The target was a MazF family transcriptional regulator from Streptomyces.

Target sequence: MKRGDVWSLPDERHVLVVSLSGLDEAYGAVLGLVLHPAGRYPDTAMSVGIDTPIPCTAVAVNLQQLRAVRFAEATHQGTVDPATMARVDQALRAVLDL

Starting antibody Fv, with heavy (HC) and light (LC) chains each numbered sequentially: VH: QVQLQESGPGLVKPSETLSLTCTVSGFSISKGYWHWVRQAPGKGLEWLGVIASGGSTSYNTPFTSRLTISVDTSKNQFSLKLSSVTAADTAVYYCARGTTSSLDHWGQGTLVTVSS VL: EIVLTQSPDFQSVTPKEKVTITCRASQSVDIYLHWYQQKPDQSPKLLIKLATTLMSGIPSRFSGSGSGTDFTLTINSLEAEDAATYYCQQDVNAEMTFGQGTKLEIK

Predicted structure:
């Protein structure tokens, strides 16, 4: 799994991978943001609107470790564009005080 | 409909390996997420691990050195092996089908007693 | 590990009463909390998934609410058949965990 990938899980979760690409193979897990549907949650200073591959909001404080096995039945929806990922990076730096 | 049934010995001696098989009907084991959960007498539920389609596994941390979950697609079965058992491993063992987060189908459970 | 703490551990209840069981997570689990019913000598049964979604065939007197760290299972008018042990469960992070259980008995 690569950084910037969006996956849809069978339990209706959508996950944006934000960890180092290939961490699933090396460590057995990734760090991801569980995505919220666009327009269903209030915007915060640390939320990022995403248009493609699916309309959603990434909330940086919802950073989570997800075991690789969880993605066995997942559907790859696409990859977030570099400009949007740069905004996600800034939100993550703000949340993590980096 | 999806049905799960546990089978295996009900009595295991200390230090030996506990071995159980779950037979799945109504759904192909080559898809989905297949869990083992146990419940010591009078106690709560304890998740042991999962095997997903394609054979990837995840185990609860205390069990990583002793637990193996495997699948036999030709028999539509998945199995549990827990090595070096003690009396603390006495429990009802359930197999269950889930999505990534919830367990929507359960076997009937089988009691395994660890005793000399 | 995310610890789920249920309250109460045990409750003796009268039929027709409203019953509330709580589950508190040690960290946010968002909406990814599920409720199970286990009657004596039976397997657990999934009642509610994703905090609020009632499973097919479960009576409408059962409902769930909450998100983040605080969740509630409500039985609006208890029936005798609802005497059971109830568990909350999450699988947001690396390990699936269950609450310690809440046993309901009929007075």
């Amino acid at each position: 799994m690569k950084r910037g990938d969006v996956w849809s899980l069978p339990d209706e979760r959508h996950v944006l991978v934000v960890s180092l690409s290939g961490l699933d193979e090396a460590y057995g897990a990734v760090l991801g943001l569980v995505l919220h549907p666009a327009g269903r949650y209030p915007d915060t200073a640390m939320s990022v609107g995403i248009d493609t591959p699916i309309p959603c909001t990434a909330v940086a404080v919802n950073l989570q470790q997800l075991r690789a096995v969880r993605f066995a039945e997942a559907t790859h929806q696409g990859t977030v564009d570099p400009a949007t990922m740069a905004r996600v990076d800034q939100a993550l730096r703000a949340v993590l005080d980096l | 409909q999806v049905q799960l049934q546990e089978s295996g010995p009900g009595l295991v001696k200390p230090s030996e390996t506990l071995s159980l098989t779950c037979t799945v009907s109504g759904f192909s084991i080559s898809k989905g997420y297949w869990h083992w959960v146990r419940q010591a007498p009078g106690k709560g539920l304890e998740w042991l691990g999962v095997i997903a389609s394609g054979g990837s596994t995840s185990y609860n941390t205390p069990f990583t050195s002793r637990l193996t979950i495997s699948v036999d697609t030709s028999k539509n079965q998945f199995s549990l092996k827990l090595s070096s058992v003690t009396a603390a491993d006495t429990a009802v063992y359930y197999c269950a089908r889930g999505t990534t987060s919830s367990l929507d189908h359960w076997g009937q459970g089988t009691l395994v007693t660890v005793s000399s | 590990e995310i610890v789920l703490t249920q309250s109460p551990d045990f409750q003796s209840v009268t039929p027709k009463e409203k019953v509330t069981i709580t589950c508190r997570a040690s960290q946010s689990v968002d909406i990814y909390l599920h409720w199970y019913q286990q009657k004596p000598d039976q397997s657990p049964k999934l009642l509610i998934k994703l905090a609020t979604t009632l499973m097919s065939g479960i009576p409408s007197r059962f409902s769930g609410s909450g998100s983040g760290t605080d969740f509630t299972l409500t039985i609006n008018s208890l029936e005798a058949e609802d005497a059971a042990t109830y568990y909350c469960q999450q699988d947001v992070n690396a390990e699936m965990t269950f609450g310690q259980g809440t046993k309901l008995e009929i007075k």

All structures were computer models, and the effects on binding were predicted from their scores rather than measured.

## Variant 1: LC Asp91

Changing LC aspartate 91 to glutamine, in CDR-L3, sharply decreased predicted affinity. The aspartate had formed a salt bridge with target Arg70 and backbone hydrogen bonds to Arg13 and Arg70. Losing its charge may have mattered in this background, but the variant could not be placed reliably on the target. The starting design remained the reference, the best design so far.

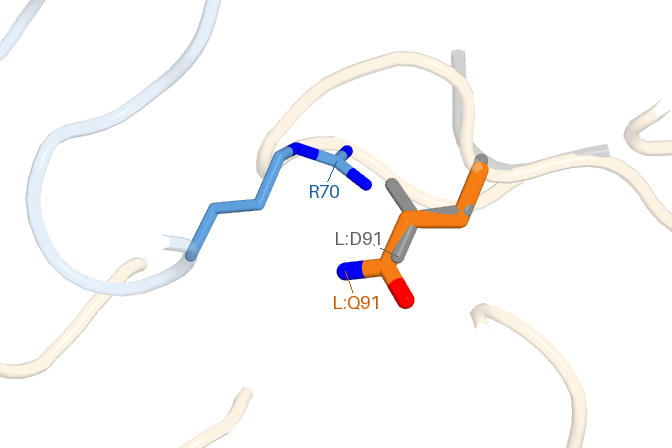
LC aspartate 91 to glutamine, overlaid on the reference pose, with the old side chain gray, the new one orange and target Arg70 blue. In every panel, a dashed line is a polar contact in that particular model; the text counts only contacts that most of the models share.

## Variant 2: HC Thr100 and LC Val92

Together, HC threonine 100 to serine and LC valine 92 to asparagine outperformed the reference in silico. In CDR-H3, the threonine had rested against target Pro10 and Arg70, whereas serine hydrogen-bonded to Asp11 and, through its backbone, to Arg70. LC position 92 only grazed the target before and after. Neither substitution could be credited alone, and both entered the reference.

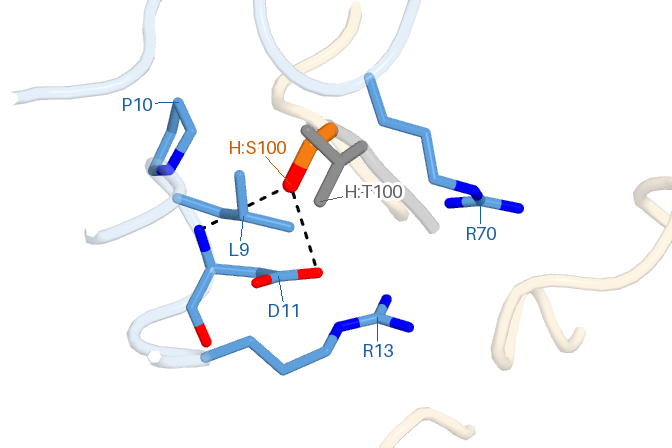
HC threonine 100 to serine, beside target Pro10, Asp11 and Arg70.

## Variant 3: HC Tyr33 and HC Ser58

A variant combining HC tyrosine 33 to arginine with HC serine 58 to arginine was predicted to bind far worse. The CDR-H1 tyrosine had lain against target Pro10, Arg70, Ala72 and Glu73, while the CDR-H2 serine had hydrogen-bonded to Arg67. No dependable model emerged, though repulsion from the two target arginines was a plausible cause.

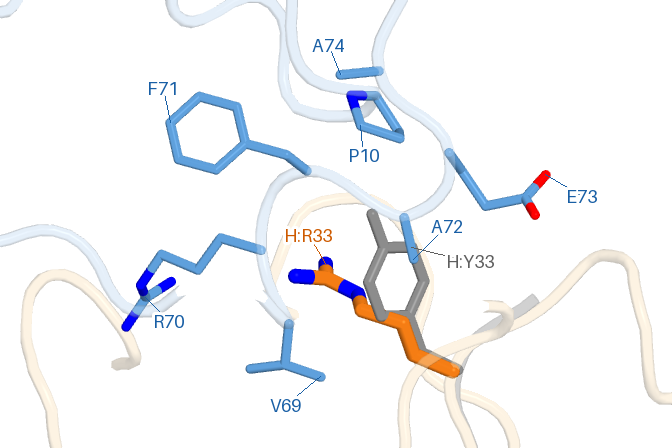
HC tyrosine 33 to arginine, overlaid on the reference pose near target Pro10, Arg70, Ala72 and Glu73.

## Variant 4: HC Ser101

Substituting HC serine 101 to arginine gave a far inferior score. This CDR-H3 serine had sat against target Asp11, and the variant's binding mode was uncertain. Arginine can pair with aspartate, but here its bulk and charge probably suited the nearby target Arg13 and Arg70 poorly.

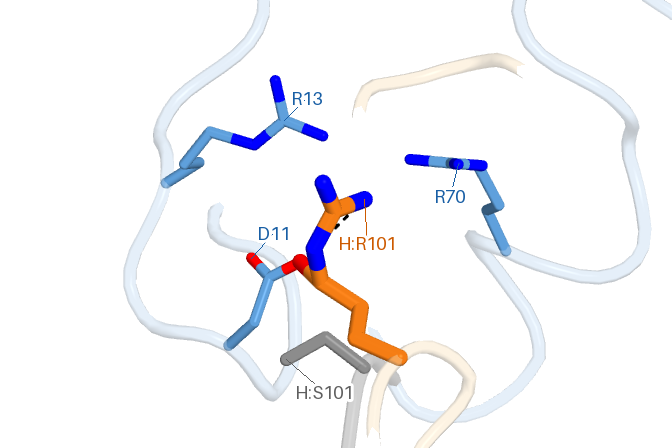
HC serine 101 to arginine, with target Asp11, Arg13 and Arg70.

## Variant 5: LC Asn93

Predicted affinity was essentially unchanged by LC asparagine 93 to glutamine. Hydrogen bonds to target Arg13 and Gln64 gave way to a backbone hydrogen bond to Arg70, and neighboring LC Ala94 settled against target Arg67. The gains and losses may have canceled, and the reference kept asparagine.

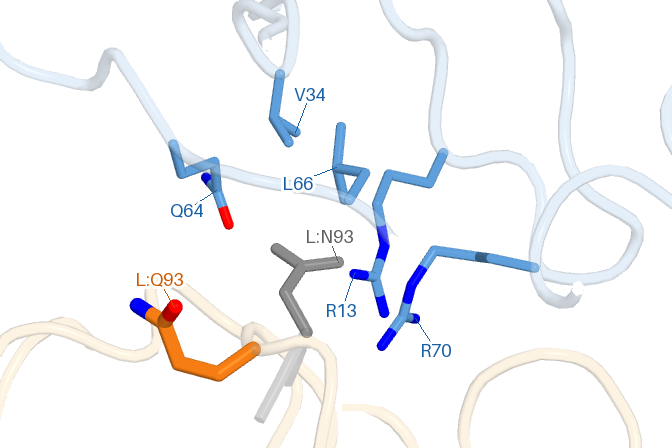
LC asparagine 93 to glutamine, near target Arg13, Gln64 and Arg70.

## Variant 6: HC Gly32 and HC Ser100

The pairing of HC glycine 32 to lysine and HC serine 100 to valine underperformed in silico. Lysine preserved the glycine's backbone hydrogen bond to target Glu73. Valine touched target Asp11 and Arg70 but made neither of the serine's hydrogen bonds. A hydroxyl may suit that charged patch better, although the lysine could also have contributed.

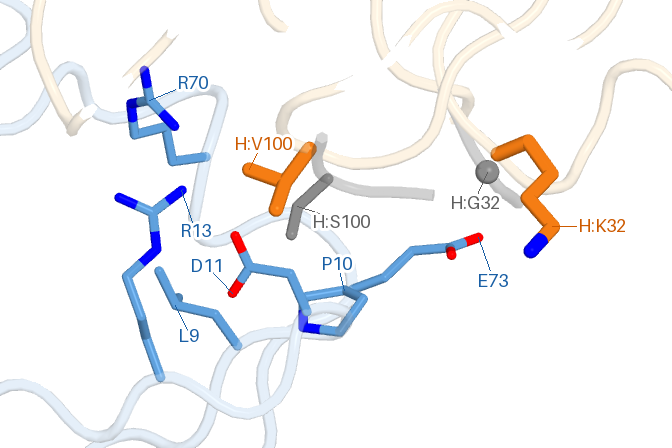
HC glycine 32 to lysine and HC serine 100 to valine, with target Asp11, Arg70 and Glu73.

## Variant 7: HC Ser53 and HC Ser58

With HC serine 53 to arginine and HC serine 58 to methionine, predicted affinity fell steeply. These CDR-H2 serines had hydrogen-bonded to target Glu73 and Arg67, respectively. Longer side chains without hydroxyls may have crowded the interface, but the modeled complex was too uncertain to show this.

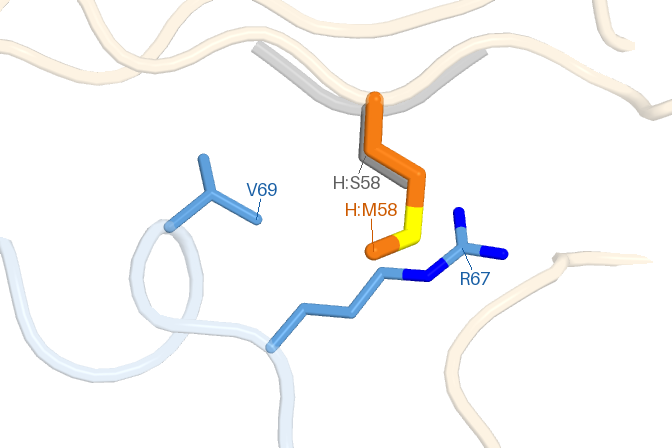
HC serine 58 to methionine, overlaid on the reference pose beside target Arg67 and Val69.

## Variant 8: LC Asp91

Lengthening LC aspartate 91 to glutamate was inferior by the score. Glutamate kept the salt bridge to target Arg70 and added one to Arg13, but approached the like-charged Asp11. Although LC Asn93 gained contacts, HC Tyr33 lost its packing against target Arg70, HC Ser100 its backbone bond to that residue, and HC Val50 its contact with target Val69. One extra methylene apparently disturbed the fit of the other chain.

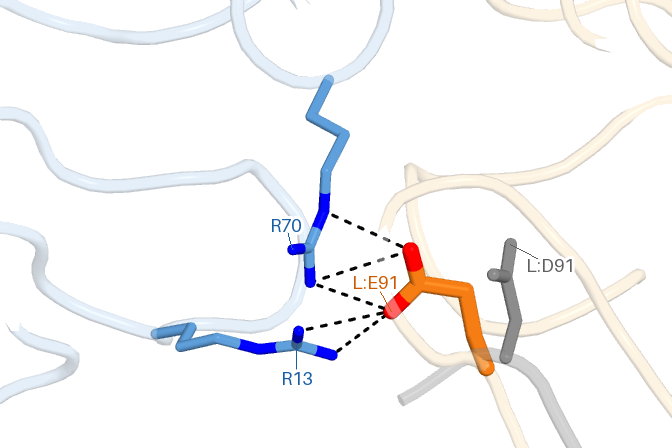
LC aspartate 91 to glutamate, with target Arg13 and Arg70.

## Variant 9: HC Ser101

The variant carrying HC serine 101 to glutamate was predicted to bind worse. Where serine had simply touched target Asp11, glutamate also reached Arg13 and formed a salt bridge with Arg70. However, it put a negative charge beside Asp11, and HC Ser100 lost its backbone bond to target Arg70. Since arginine had also scored poorly, this mixed-charge patch seemed to prefer a small, neutral residue.

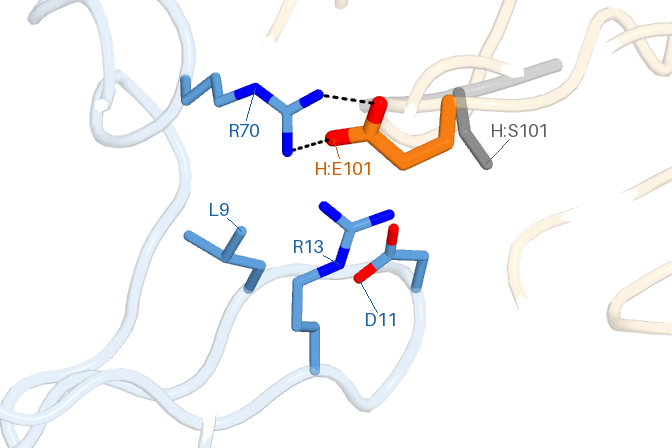
HC serine 101 to glutamate, among target Asp11, Arg13 and Arg70.

## Variant 10: HC Ser56 and HC Ser58

Combining HC serine 56 to phenylalanine with HC serine 58 to glutamine underperformed badly in silico. Both serines had lain against target Val69, in a helix, and the second had hydrogen-bonded to Arg67. There may have been too little room for larger residues, though no trustworthy placement was found.

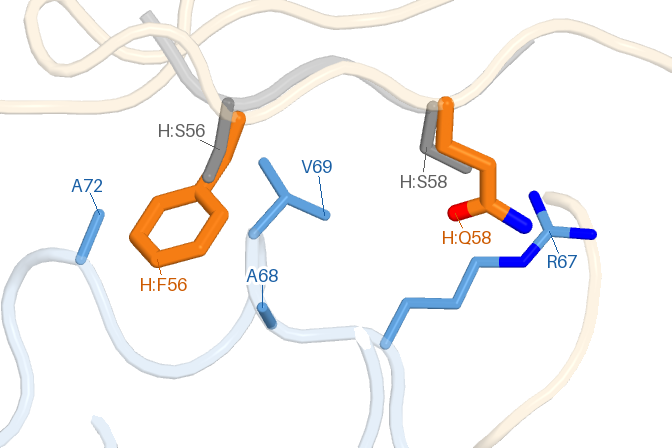
HC serine 56 to phenylalanine and HC serine 58 to glutamine, overlaid on the reference pose near target Arg67 and Val69.

## Variant 11: LC Ala94

Changing LC alanine 94 to aspartate greatly increased predicted affinity. Alanine had only brushed target Arg70. Aspartate formed salt bridges with target Arg67 and Arg70, hydrogen-bonded to Gln65 and the Arg67 backbone, and packed against Leu66 and Arg67. LC Asn92 also gained a backbone bond to target Gln64, while HC Ser100 lost its own to target Arg70. A short carboxylate probably suited this CDR-L3 site because it could reach both positive charges and hydrogen-bond donors. This variant became the reference.

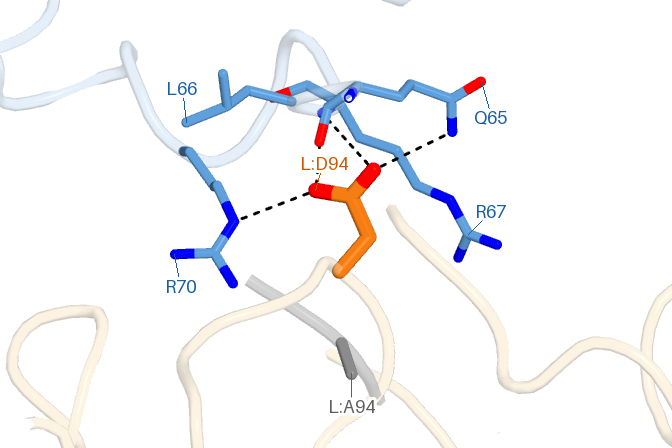
LC alanine 94 to aspartate, with target Gln65, Leu66, Arg67 and Arg70.

## Variant 12: LC Asp91

Tried on the updated reference, LC aspartate 91 to glutamine scored about the same. Glutamine gave up salt bridges to target Arg13 and Arg70, but kept the backbone bonds to both and removed a like charge near Asp11. LC Asp94 may have made this charge dispensable, although the background differed from that of variant 1 at two other positions as well. The reference retained aspartate.

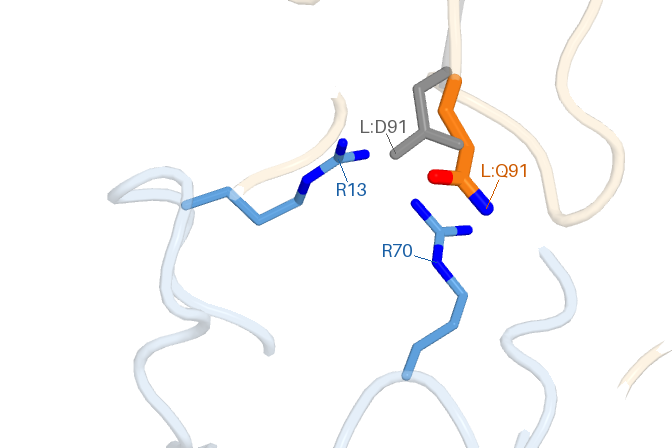
LC aspartate 91 to glutamine, beside target Arg13 and Arg70.

## Variant 13: HC Ser58

Predicted affinity decreased with HC serine 58 to aspartate. The serine's hydrogen bond to target Arg67 became a salt bridge, and contact with Val69 persisted. However, HC Tyr59 lost its backbone bond to target Arg67, and LC Asp94 lost both its bridge to that arginine and its bond to target Gln65. The new carboxylate appeared to compete for an already engaged partner.

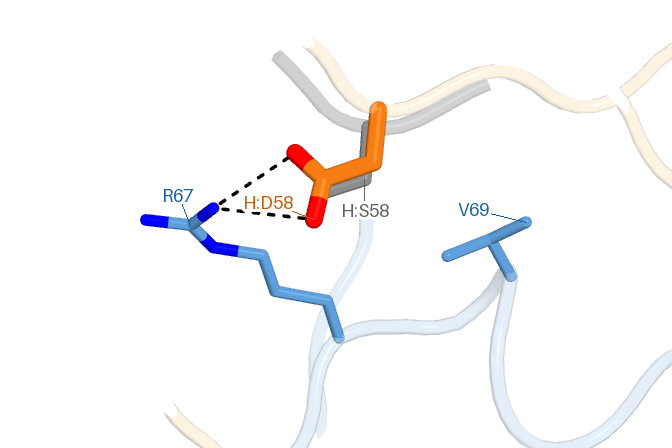
HC serine 58 to aspartate, with target Arg67 and Val69.

## Variant 14: LC Tyr32

In CDR-L1, LC tyrosine 32 to glutamine was far inferior by the score. The tyrosine had leaned on target Arg13 and Val34. Glutamine still touched Arg13 and hydrogen-bonded to it, but no longer packed against Val34. LC Asp91 lost its backbone bond to target Arg13, while HC Ser100 regained one to target Arg70. The new bonds apparently could not replace a broad aromatic surface.

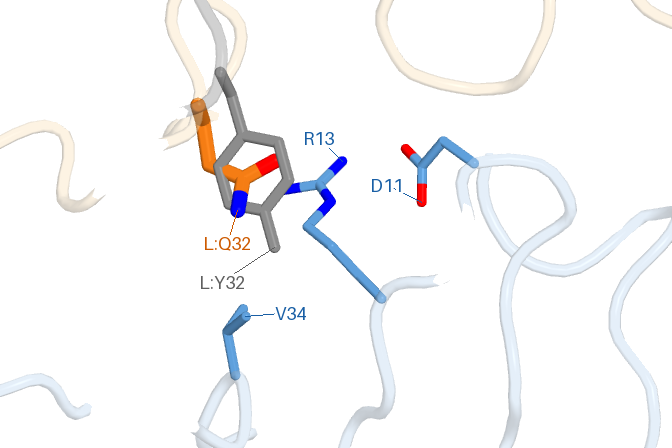
LC tyrosine 32 to glutamine, near target Asp11, Arg13 and Val34.

## Variant 15: HC Tyr33 and LC Tyr32

With HC tyrosine 33 to arginine and LC tyrosine 32 to aspartate, the antibody was predicted to bind much worse. The HC ring had covered target Pro10, Arg70, Ala72 and Glu73, and the LC ring Arg13 and Val34. Lost aromatic packing was a likely cause, but the variant had no reliable structure in which to check it.

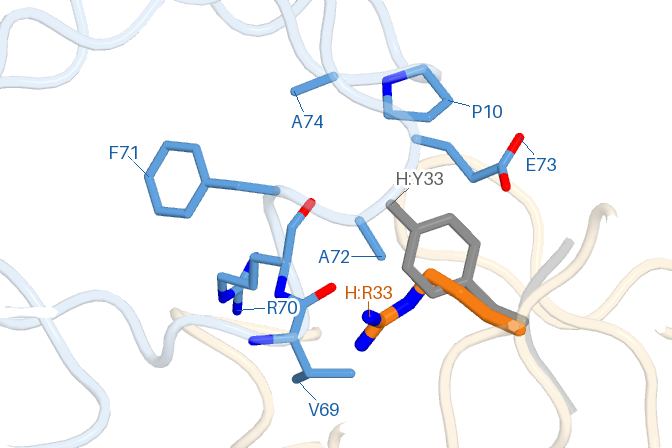
HC tyrosine 33 to arginine, overlaid on the reference pose beside target Pro10, Arg70, Ala72 and Glu73.

## Variant 16: HC Ser102

The substitution of HC serine 102 to tryptophan outperformed the reference in silico and was kept. The CDR-H3 serine had made no consistent target contact, whereas the large indole reached target Asp11. HC Gly32, Ser53 and Ser100 gained contacts with target Glu73, Ala72 and Arg70, respectively. Meanwhile, LC Asp91 and Asn93 each lost a backbone bond, and LC Asp94 its bridge to target Arg67. The added HC contacts seemingly outweighed those losses.

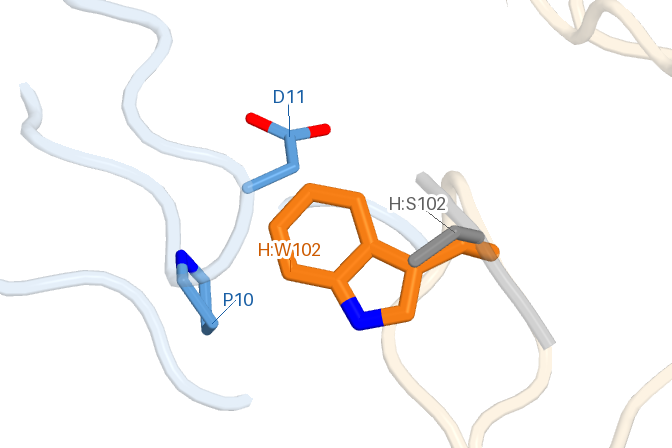
HC serine 102 to tryptophan, with target Pro10 and Asp11.

## The resulting design

Variant 16 was the best overall and was predicted to bind far better than the start. It carried HC threonine 100 to serine, HC serine 102 to tryptophan, LC valine 92 to asparagine and LC alanine 94 to aspartate.

Final sequence: VH: QVQLQESGPGLVKPSETLSLTCTVSGFSISKGYWHWVRQAPGKGLEWLGVIASGGSTSYNTPFTSRLTISVDTSKNQFSLKLSSVTAADTAVYYCARGTSSWLDHWGQGTLVTVSS VL: EIVLTQSPDFQSVTPKEKVTITCRASQSVDIYLHWYQQKPDQSPKLLIKLATTLMSGIPSRFSGSGSGTDFTLTINSLEAEDAATYYCQQDNNDEMTFGQGTKLEIK

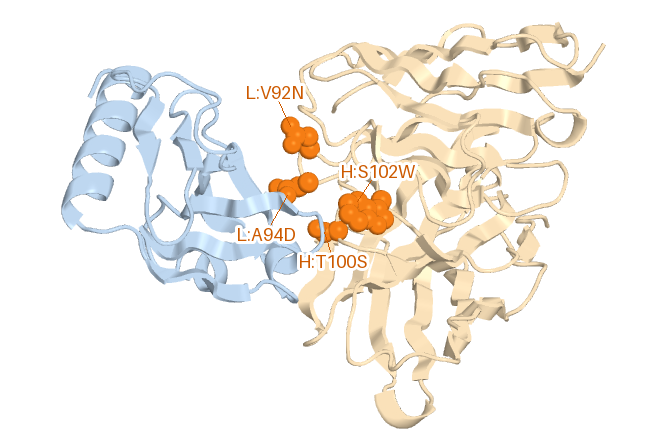
The whole final complex, with the target pale blue, the binder pale orange and side chains that differ from the start as orange spheres.

The predictions favored an acidic CDR-L3 facing the target's arginines. LC Asp94 brought the clearest gain and, in the final model, paired with target Arg70, while LC Glu95 paired with target Arg67. LC position 91 accepted aspartate or, in a later background containing LC Asp94, glutamine.

They also favored aromatic side chains at LC Tyr32, against target Arg13, and at HC Trp102, against target Asp11. HC Tyr33 appeared similarly important along the target helix, though it was never changed alone. Small, neutral serines were preferred at HC positions 58 and 101 and, judging only from paired substitutions, at 53, 56 and 100.

The scores argued against removing either of those tyrosines, enlarging the CDR-H2 serines, placing either charge at HC position 101 or using glutamate at LC position 91. They also disfavored adding a salt bridge where it crowded target Asp11 with more negative charge or displaced existing bonds to target Arg67.